# Mutating an antibody Fv against a Prevotella DUF3828 protein

The antibody covered a largely helical surface of its target, a DUF3828 domain-containing protein from unclassified Prevotella. The site included a hydrophobic patch, a helix rich in charged side chains, the loop following that helix and some nearby strand residues.

Target sequence: MVLAAVKVSAGTGDANEVEMVREFYQQYAVAFSISDNKTSFAKCDSVMNIYCSAEMCKDTKKDRMSGIAYDFATDNIGIDTLALQTLNVKYDNGAYTVTYKYNDMNDKRQKFIRNVKLKVGMKDGKISTVKAIE

Starting Fv: VH: EVQLVQSGAEVKKPGSSVKVSCKASGGLDRNGAISWVRQAPGQGLEWMGVISIIWDIPNYAQKFQGRVTITADESTSTAYMELSSLRSEDTAVYYCARIKYRRGGMAYWGQGTLVTVSS VL: NFMLTQPHSVSESPGKTVTISCTRSSGSITSEPVQWYQQRPGSAPTTVIYENNKRPSGVPDRFSGSIDSSSNSASLTISGLKTEDEADYYCQSLDYDVLALVFGGGTKLTVL

Co-folded model of the target and the binder:
Amino acid sequence: MVLAAVKVSAGTGDANEVEMVREFYQQYAVAFSISDNKTSFAKCDSVMNIYCSAEMCKDTKKDRMSGIAYDFATDNIGIDTLALQTLNVKYDNGAYTVTYKYNDMNDKRQKFIRNVKLKVGMKDGKISTVKAIE
Amino acid sequence: EVQLVQSGAEVKKPGSSVKVSCKASGGLDRNGAISWVRQAPGQGLEWMGVISIIWDIPNYAQKFQGRVTITADESTSTAYMELSSLRSEDTAVYYCARIKYRRGGMAYWGQGTLVTVSS
Amino acid sequence: NFMLTQPHSVSESPGKTVTISCTRSSGSITSEPVQWYQQRPGSAPTTVIYENNKRPSGVPDRFSGSIDSSSNSASLTISGLKTEDEADYYCQSLDYDVLALVFGGGTKLTVL
């Protein structure tokens, strides 16, 4: 008897799915950058509900309401509108490697451009997991 | 190095309130939180609450619910903790800490603010 | 709600290795990552381990963290003990059911 894990659809790599992942991070970057916190919260939630799995959306909302502020979509690295000019989405064996540049600050209070690299997993045609690789 | 700089020591009477500030000297990024932790003399660390800076959503330890208010001002990169109805057992060093690690891990700590409650 | 239980004190000689335990009272220690903080006398805490076993920049590699599912505990191990390691050490984790940050009671490390 062969024991098989319950199969959750991996990413397919077709042009429509690549574009969907790109659209998510573009819209999320804009939403996350909105200066009014209430509007930013609502818009980020709306964008995630369109592109992300129900489990990811539920977990993200609970963490935001907890005050801990973990950002599942970027594995807590962050994102800003610099991503709109620098975003790249590449299919990689059932997942996506998403890269973008981000205005960050190191522990010595020095501003720098961070090269962000995320491994983005899919479930049933939706974004389901995000892990930073760098 | 990111620094959290807290307001100075305070001496308070029972029944009054105290408000401690915590300024991030390099600014705050948008995906972090400030936690407040106190330490009574000779005792361990006690979590009081946290606030998400970008979402402006506080969460309080049940022990302090109704007495504590935690706020943040992103434009000045400053968080505040106000504790009301002070009692002698509220005498402690109050720390702010920057949460940047997964699931509530604190990366940086302020220098602490001694609050003494005495008649 | 769970508690994190640490020994009240441990002691060891310079150059030796010490392990400080942190036992979770209910639910699995693996449910949420564990952090470790060092507090030297008269000073604010500093983070020495985050996410079970990761070290912030500047923390020497003689500090290490581990998780033991069978004893439902986390451990902080300090090898090559130095007198400057004499401090109080606290573990910390998230109680996700009640959205609370939980500290262990603290362990005083004496380096003799």

Structures and binding effects alike came from computer models of the complex, and none was measured. Residues are numbered sequentially along each chain, not by an antibody scheme. Each step was compared with the baseline, meaning the best design up to that point.

## 1. Heavy-chain G26Y and I57W, light-chain Y96W

These mutations left predicted binding about the same and were not kept. In CDR-L3, light-chain Trp96 lay against target Asp59, Lys62 and Asp63 but lacked the tyrosine's hydrogen bond to Asp63. Heavy-chain Tyr26 rested on target Arg109, which glycine had only grazed, and heavy-chain Trp57 added a hydrogen bond to the backbone of target Met65. The extra aromatic contact brought no net gain.

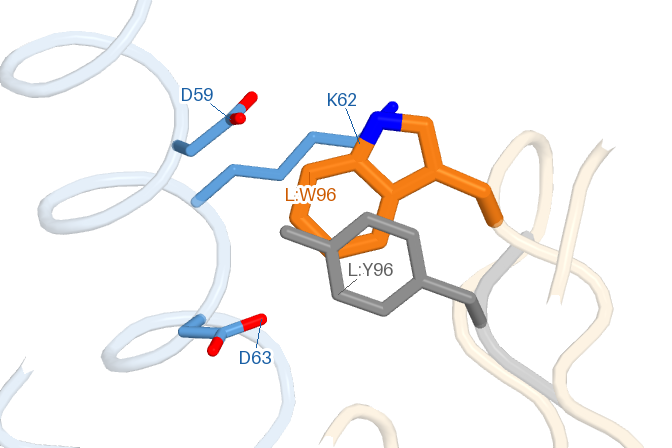
Light-chain Y96W beside target Asp59, Lys62 and Asp63, with the old side chain gray, the new one orange and target residues blue. Dashes in these pictures mark polar contacts in a single prediction; the discussion ignores those that don't recur across predictions.

## 2. Heavy-chain R102H

R102H roughly matched the baseline in silico, so arginine stayed. In CDR-H3, Arg102 had leaned on target Tyr70 and formed a salt bridge with Asp75, while sitting near the target's positive Lys131. Histidine kept the Tyr70 contact and hydrogen-bonded to both Tyr70 and Asp75. The new bonds and reduced repulsion may have balanced the lost charge pairing.

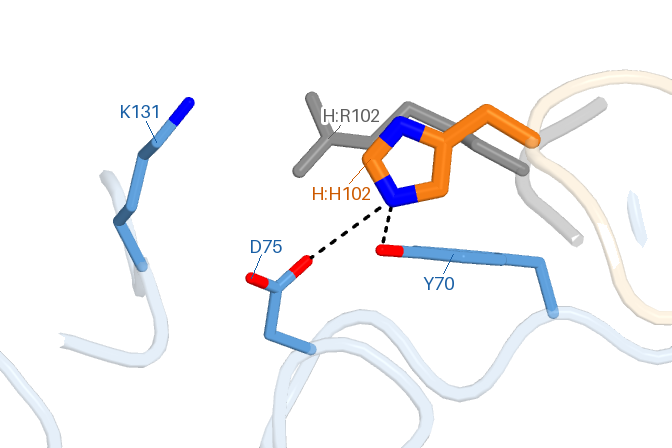
Heavy-chain R102H with target Tyr70, Asp75 and Lys131.

## 3. Heavy-chain I54L and W55D, light-chain L94Y

This combination was expected to make little difference and was set aside. In CDR-H2, heavy-chain Trp55 had spanned target Phe41, Cys44, Arg64 and Ala69, of which aspartate retained only Phe41. Heavy-chain Leu54 lost contact with target Phe32, while light-chain Tyr94 met target Ile68 as leucine had. New contacts from heavy-chain Arg30 to target Phe32, Ser40 and Phe41 may have compensated, although the contacts did not clearly explain the tolerance.

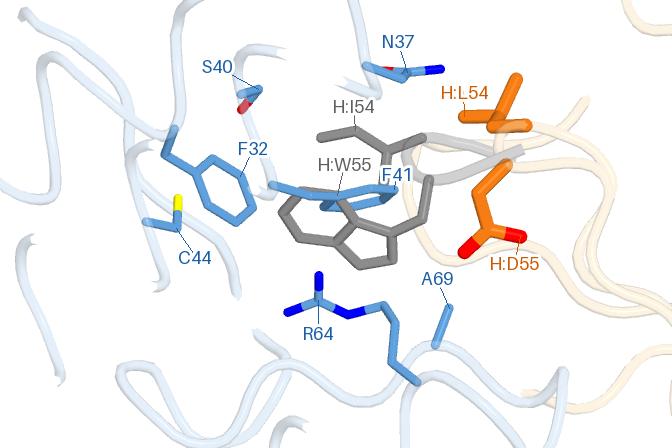
Heavy-chain W55D and I54L among target Phe32, Asn37, Ser40, Phe41, Cys44, Arg64 and Ala69.

## 4. Light-chain L94W

L94W was predicted to boost binding, and the variant became the baseline. Leucine at this CDR-L3 position had touched target Ile68, whereas tryptophan reached Ser66 as well. Heavy-chain Val50 also settled against Ile68, though light-chain Tyr96 lost its hydrogen bond to target Asp63. The broad indole probably covered this junction of helix and loop more fully than leucine could.

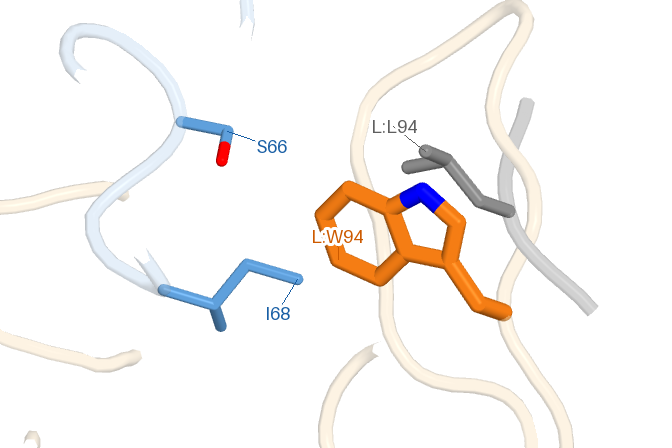
Light-chain L94W next to target Ser66 and Ile68.

## 5. Heavy-chain S52T, W55Q and P58W

These CDR-H2 mutations underperformed in silico and were dropped. Heavy-chain Thr52 still touched target Gly67 but lacked serine's backbone-to-backbone hydrogen bond. Heavy-chain Gln55 kept only target Phe41 from the tryptophan's footprint, and the new Trp58 found no lasting partner. Either loss could have mattered, and their effects could not be separated.

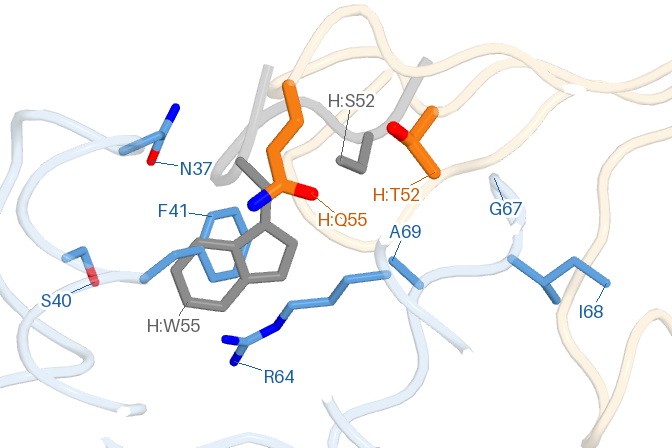
Heavy-chain W55Q and S52T near target Phe41, Arg64, Gly67 and Ala69.

## 6. Heavy-chain A33S, light-chain Y96R and L99S

Together these mutations outperformed the baseline in silico, and all were carried forward with L94W. Light-chain Arg96 preserved the tyrosine's contact with target Lys62 and added salt bridges to Asp59 and Asp63, which lie a helical turn apart. Heavy-chain Ser33 hydrogen-bonded to the backbone of target Gly67, which alanine had only brushed. Light-chain Ser99 gave up most of leucine's contact with target Lys62 and Ser66. The new polar pairings plausibly outweighed that loss, but this step could not divide the credit.

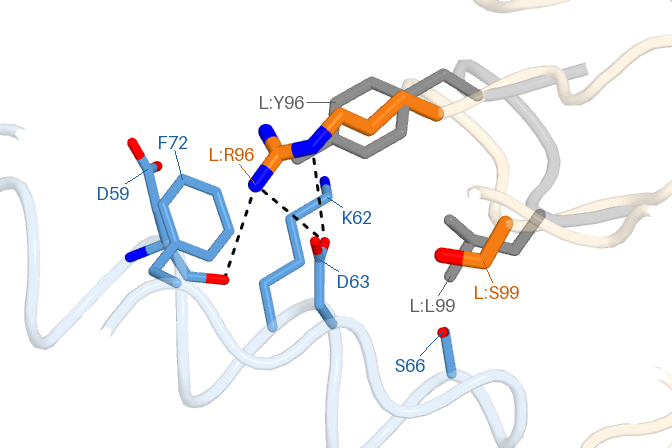
Light-chain Y96R and L99S with target Asp59, Lys62, Asp63, Ser66 and Phe72.

## 7. Heavy-chain S52V, W55I and N59L

This set was expected to hurt binding severely and was discarded. In the baseline, heavy-chain Ser52 and Asn59 had hydrogen-bonded to the target backbone at Gly67 and Ser66, respectively, while Trp55 covered the patch around target Phe41. The variant could not be placed reliably on the target, so its contacts were unknown. Aliphatic replacements may have disrupted polar anchoring and aromatic packing at once.

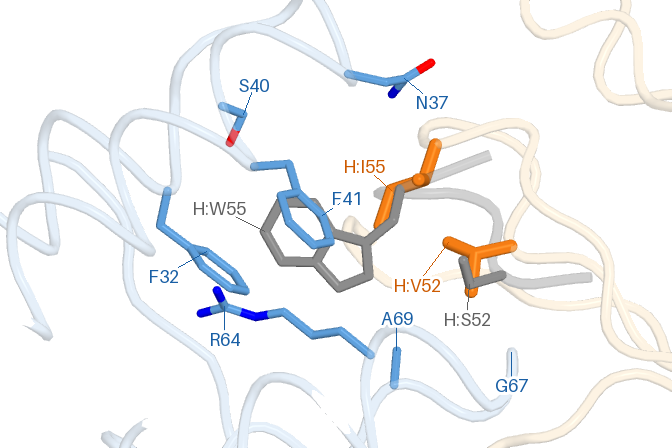
Heavy-chain W55I and S52V, with the variant laid onto the earlier design's pose, near target Phe32, Phe41, Arg64 and Gly67.

## 8. Heavy-chain G26S, N31S and I53V

These mutations were predicted to diminish binding, and the baseline stood. In CDR-H1, heavy-chain Asn31 had hydrogen-bonded to target Tyr102, whereas the shorter serine bonded to Asn76. Heavy-chain Ser26 touched target Asp107 in place of glycine's backbone bond to Arg109, and heavy-chain Val53 made no steady contact. Heavy-chain Ile54 and Trp55 also came away from target Phe32, so the cost may have been spread over both loops.

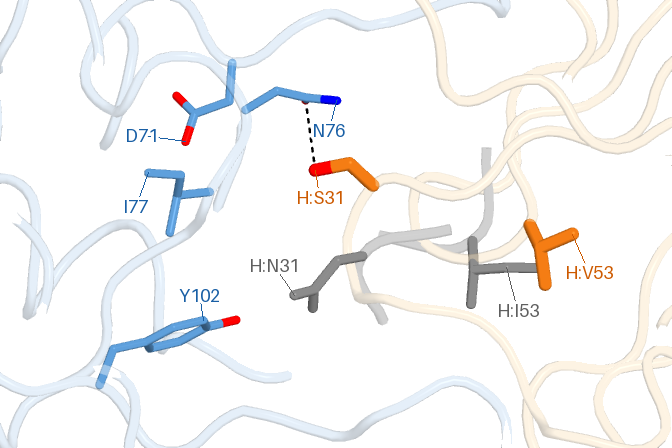
Heavy-chain N31S and I53V with target Asp71, Asn76, Ile77 and Tyr102.

## 9. Heavy-chain G27Y, D29V and I53Q

The variant underperformed the baseline in silico and was not retained. None of the new residues engaged the target consistently, and the backbone hydrogen bond from heavy-chain Gly27 to target Arg109 disappeared. As in step 8, the bond to target Tyr102 and the CDR-H2 packing on Phe32 were lost, suggesting that peripheral mutations had unsettled their neighbors.

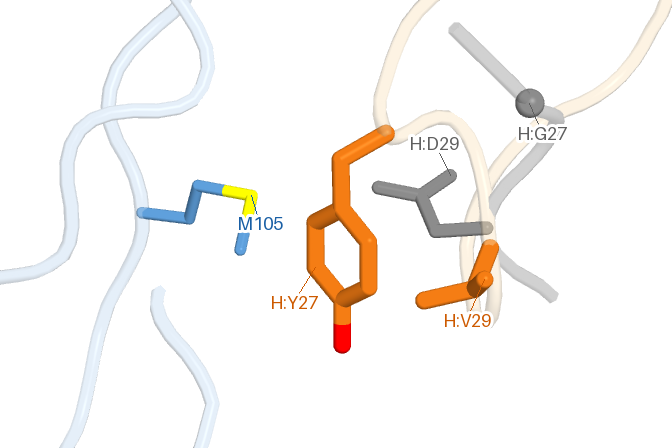
Heavy-chain G27Y and D29V near target Met105, with the old binder laid onto the new pose.

## 10. Light-chain S57W

Predicted binding was essentially unchanged by S57W, and serine remained. Neither side chain at this CDR-L2 position held a contact with the target, so the large ring apparently had nothing to cover.

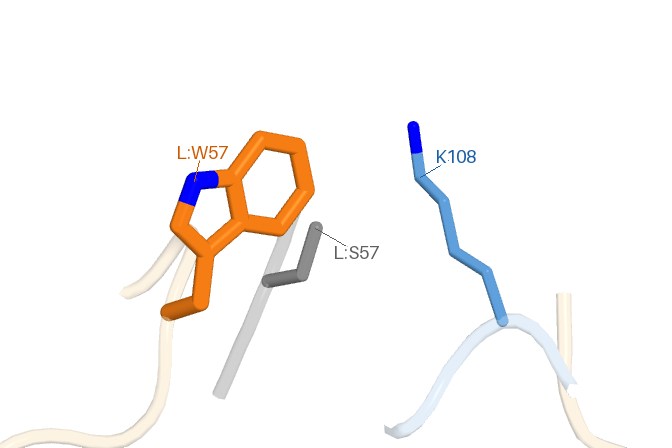
Light-chain S57W and target Lys108.

## 11. Heavy-chain K100R, M106L and A107D

These CDR-H3 mutations were predicted to boost binding greatly, and all joined the baseline. Their direct contacts did not explain the gain. None of the old residues had a steady contact, and of the new ones only Arg100 grazed the target, at Ile77 and Asp104.

Elsewhere, heavy-chain Asn31 and Arg103 gained packing against target Ile77 and Ile68, respectively, and the backbone of light-chain Arg96 bonded to target Lys62. Heavy-chain Ser52 lost its hold on target Gly67. The mutations may have reshaped or steadied CDR-H3, but none was tested alone.

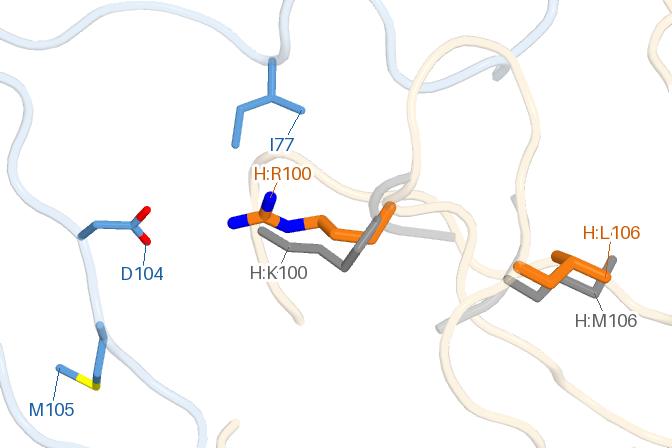
Heavy-chain K100R and M106L with target Ile77, Asp104 and Met105.

## 12. Light-chain R96N

R96N was expected to hurt, so arginine was retained. Asparagine kept the backbone hydrogen bond to target Lys62 but lost the packing there, along with the salt bridges to Asp59 and Asp63. This single mutation supported the inference that a long, positive side chain suited the acidic pair despite the nearby lysine.

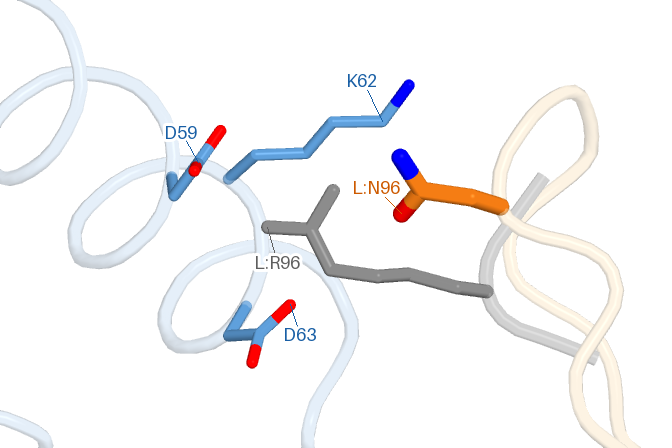
Light-chain R96N beside target Asp59, Lys62 and Asp63.

## 13. Heavy-chain G32V

In silico, G32V underperformed by a wide margin and was rejected. Glycine and valine both only skimmed target Ala69, but the antibody shifted on the target. Heavy-chain Asn31 lost target Ile77 and Tyr102, and heavy-chain Ile54 left target Phe32. CDR-H1 may have needed the small size or backbone freedom of glycine, which a branched valine lacks.

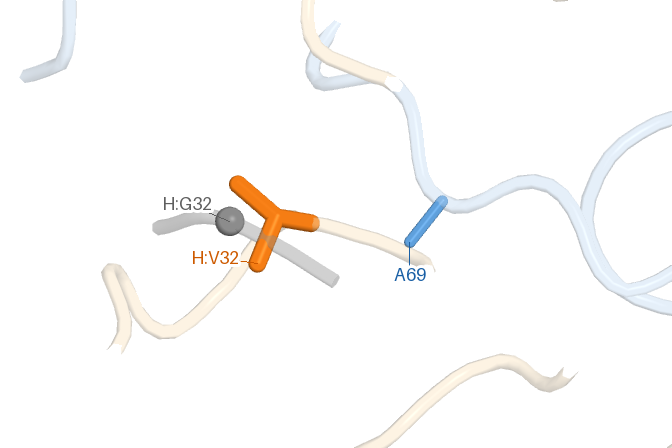
Heavy-chain G32V next to target Ala69.

## 14. Heavy-chain W55F and D56S, light-chain S99H

The combination was predicted to diminish binding sharply and was not adopted. Heavy-chain Phe55 held target Phe41 and Arg64 but, unlike tryptophan, missed Phe32 and Ser40. Heavy-chain Ser56 lost the aspartate's contact with target Asn37, while light-chain His99 reached target Lys62 as well as Ser66. The pose also moved. The smaller ring was a plausible cause, though it was not isolated here.

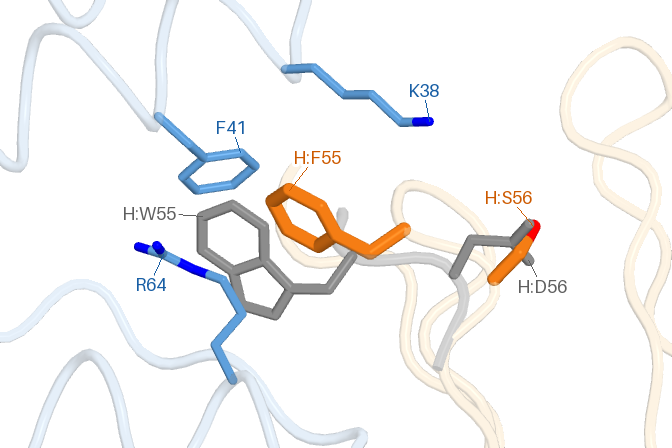
Heavy-chain W55F and D56S near target Lys38, Phe41 and Arg64, with the old binder laid onto the new pose.

## 15. Heavy-chain W55T

On its own, W55T was expected to hurt badly, and tryptophan stayed. Like phenylalanine, threonine kept target Phe41 and Arg64 but lost Phe32 and Ser40. The pose shifted, and heavy-chain Asn31 parted from target Ile77 and Tyr102. The indole therefore seemed to help seat this baseline. Aspartate had been tolerated in step 3, however, in an earlier design with other mutations, so the need for tryptophan may have depended on context. The Arg30 contacts gained in that step reappeared here without offsetting the loss.

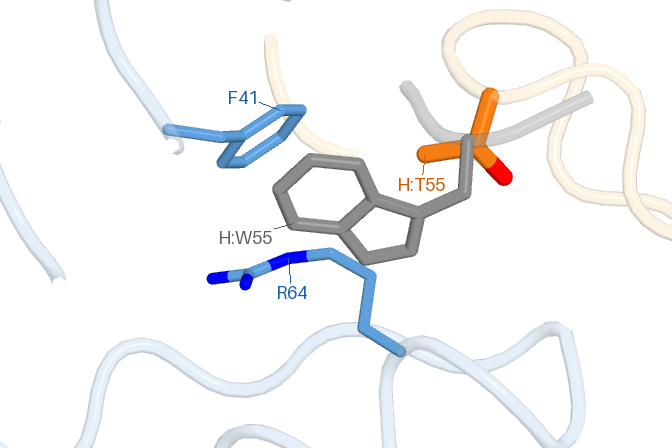
Heavy-chain W55T near target Phe41 and Arg64, with the old binder laid onto the new pose.

## 16. Heavy-chain D56N

D56N performed on a par with the baseline in silico and was not carried forward. Aspartate and asparagine both rested against target Asn37, suggesting that this contact did not rely on a negative charge.

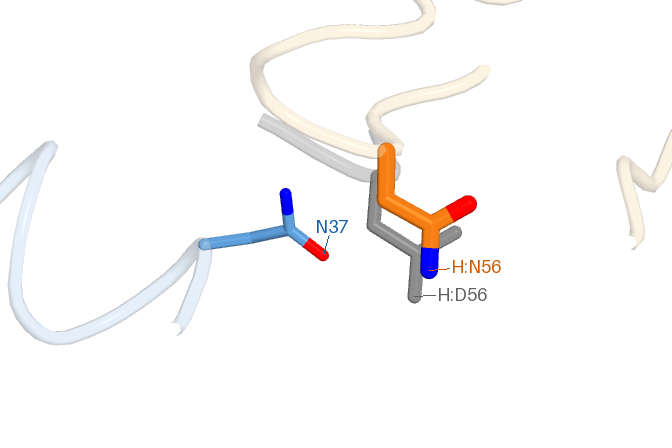
Heavy-chain D56N beside target Asn37.

## The overall best design

The design from step 11 was the best, far outperforming the starting Fv in silico with a confidently modelled interface. It carried heavy-chain A33S, K100R, M106L and A107D, together with light-chain L94W, Y96R and L99S.

Final Fv: VH: EVQLVQSGAEVKKPGSSVKVSCKASGGLDRNGSISWVRQAPGQGLEWMGVISIIWDIPNYAQKFQGRVTITADESTSTAYMELSSLRSEDTAVYYCARIRYRRGGLDYWGQGTLVTVSS VL: NFMLTQPHSVSESPGKTVTISCTRSSGSITSEPVQWYQQRPGSAPTTVIYENNKRPSGVPDRFSGSIDSSSNSASLTISGLKTEDEADYYCQSWDRDVSALVFGGGTKLTVL

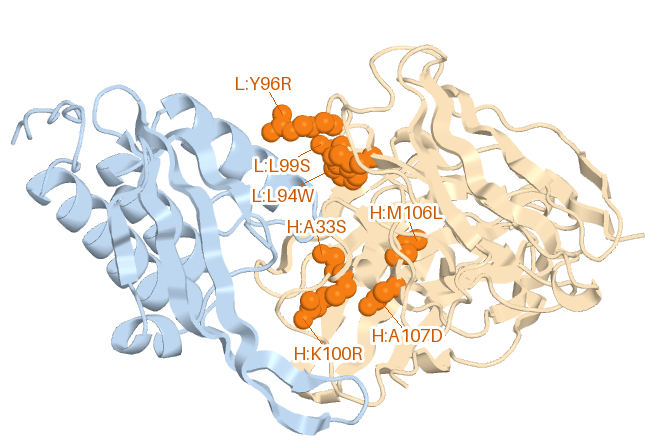
The whole final complex, with the target pale blue, the binder pale orange and side chains that differ from the start as orange spheres.

## What this target wants from a binder

The predictions favored broad aromatic side chains at heavy-chain 55, where tryptophan covered target Phe32, Ser40, Phe41 and Arg64, and at light-chain 94, where it covered Ser66 and Ile68. They also favored arginine at light-chain 96, facing target Asp59 and Asp63. Heavy-chain Arg103 and Arg102 paired with target Asp63 and Asp75, although histidine served about as well at 102.

Polar side chains completed the modelled interface. Heavy-chain Arg30, Ser33 and Asn59 hydrogen-bonded to the target backbone, and heavy-chain Asn31 to target Tyr102. Within CDR-H3, Arg100, Leu106 and Asp107 were strongly favored as a group despite having little direct contact.

The predictions argued against valine in place of heavy-chain Gly32, a smaller residue at heavy-chain 55 in the final design, and a short neutral residue at light-chain 96. They also disfavored combined mutations that stripped hydrogen bonds from CDR-H1 or CDR-H2, and gave no reward for aromatic bulk that did not reach the target.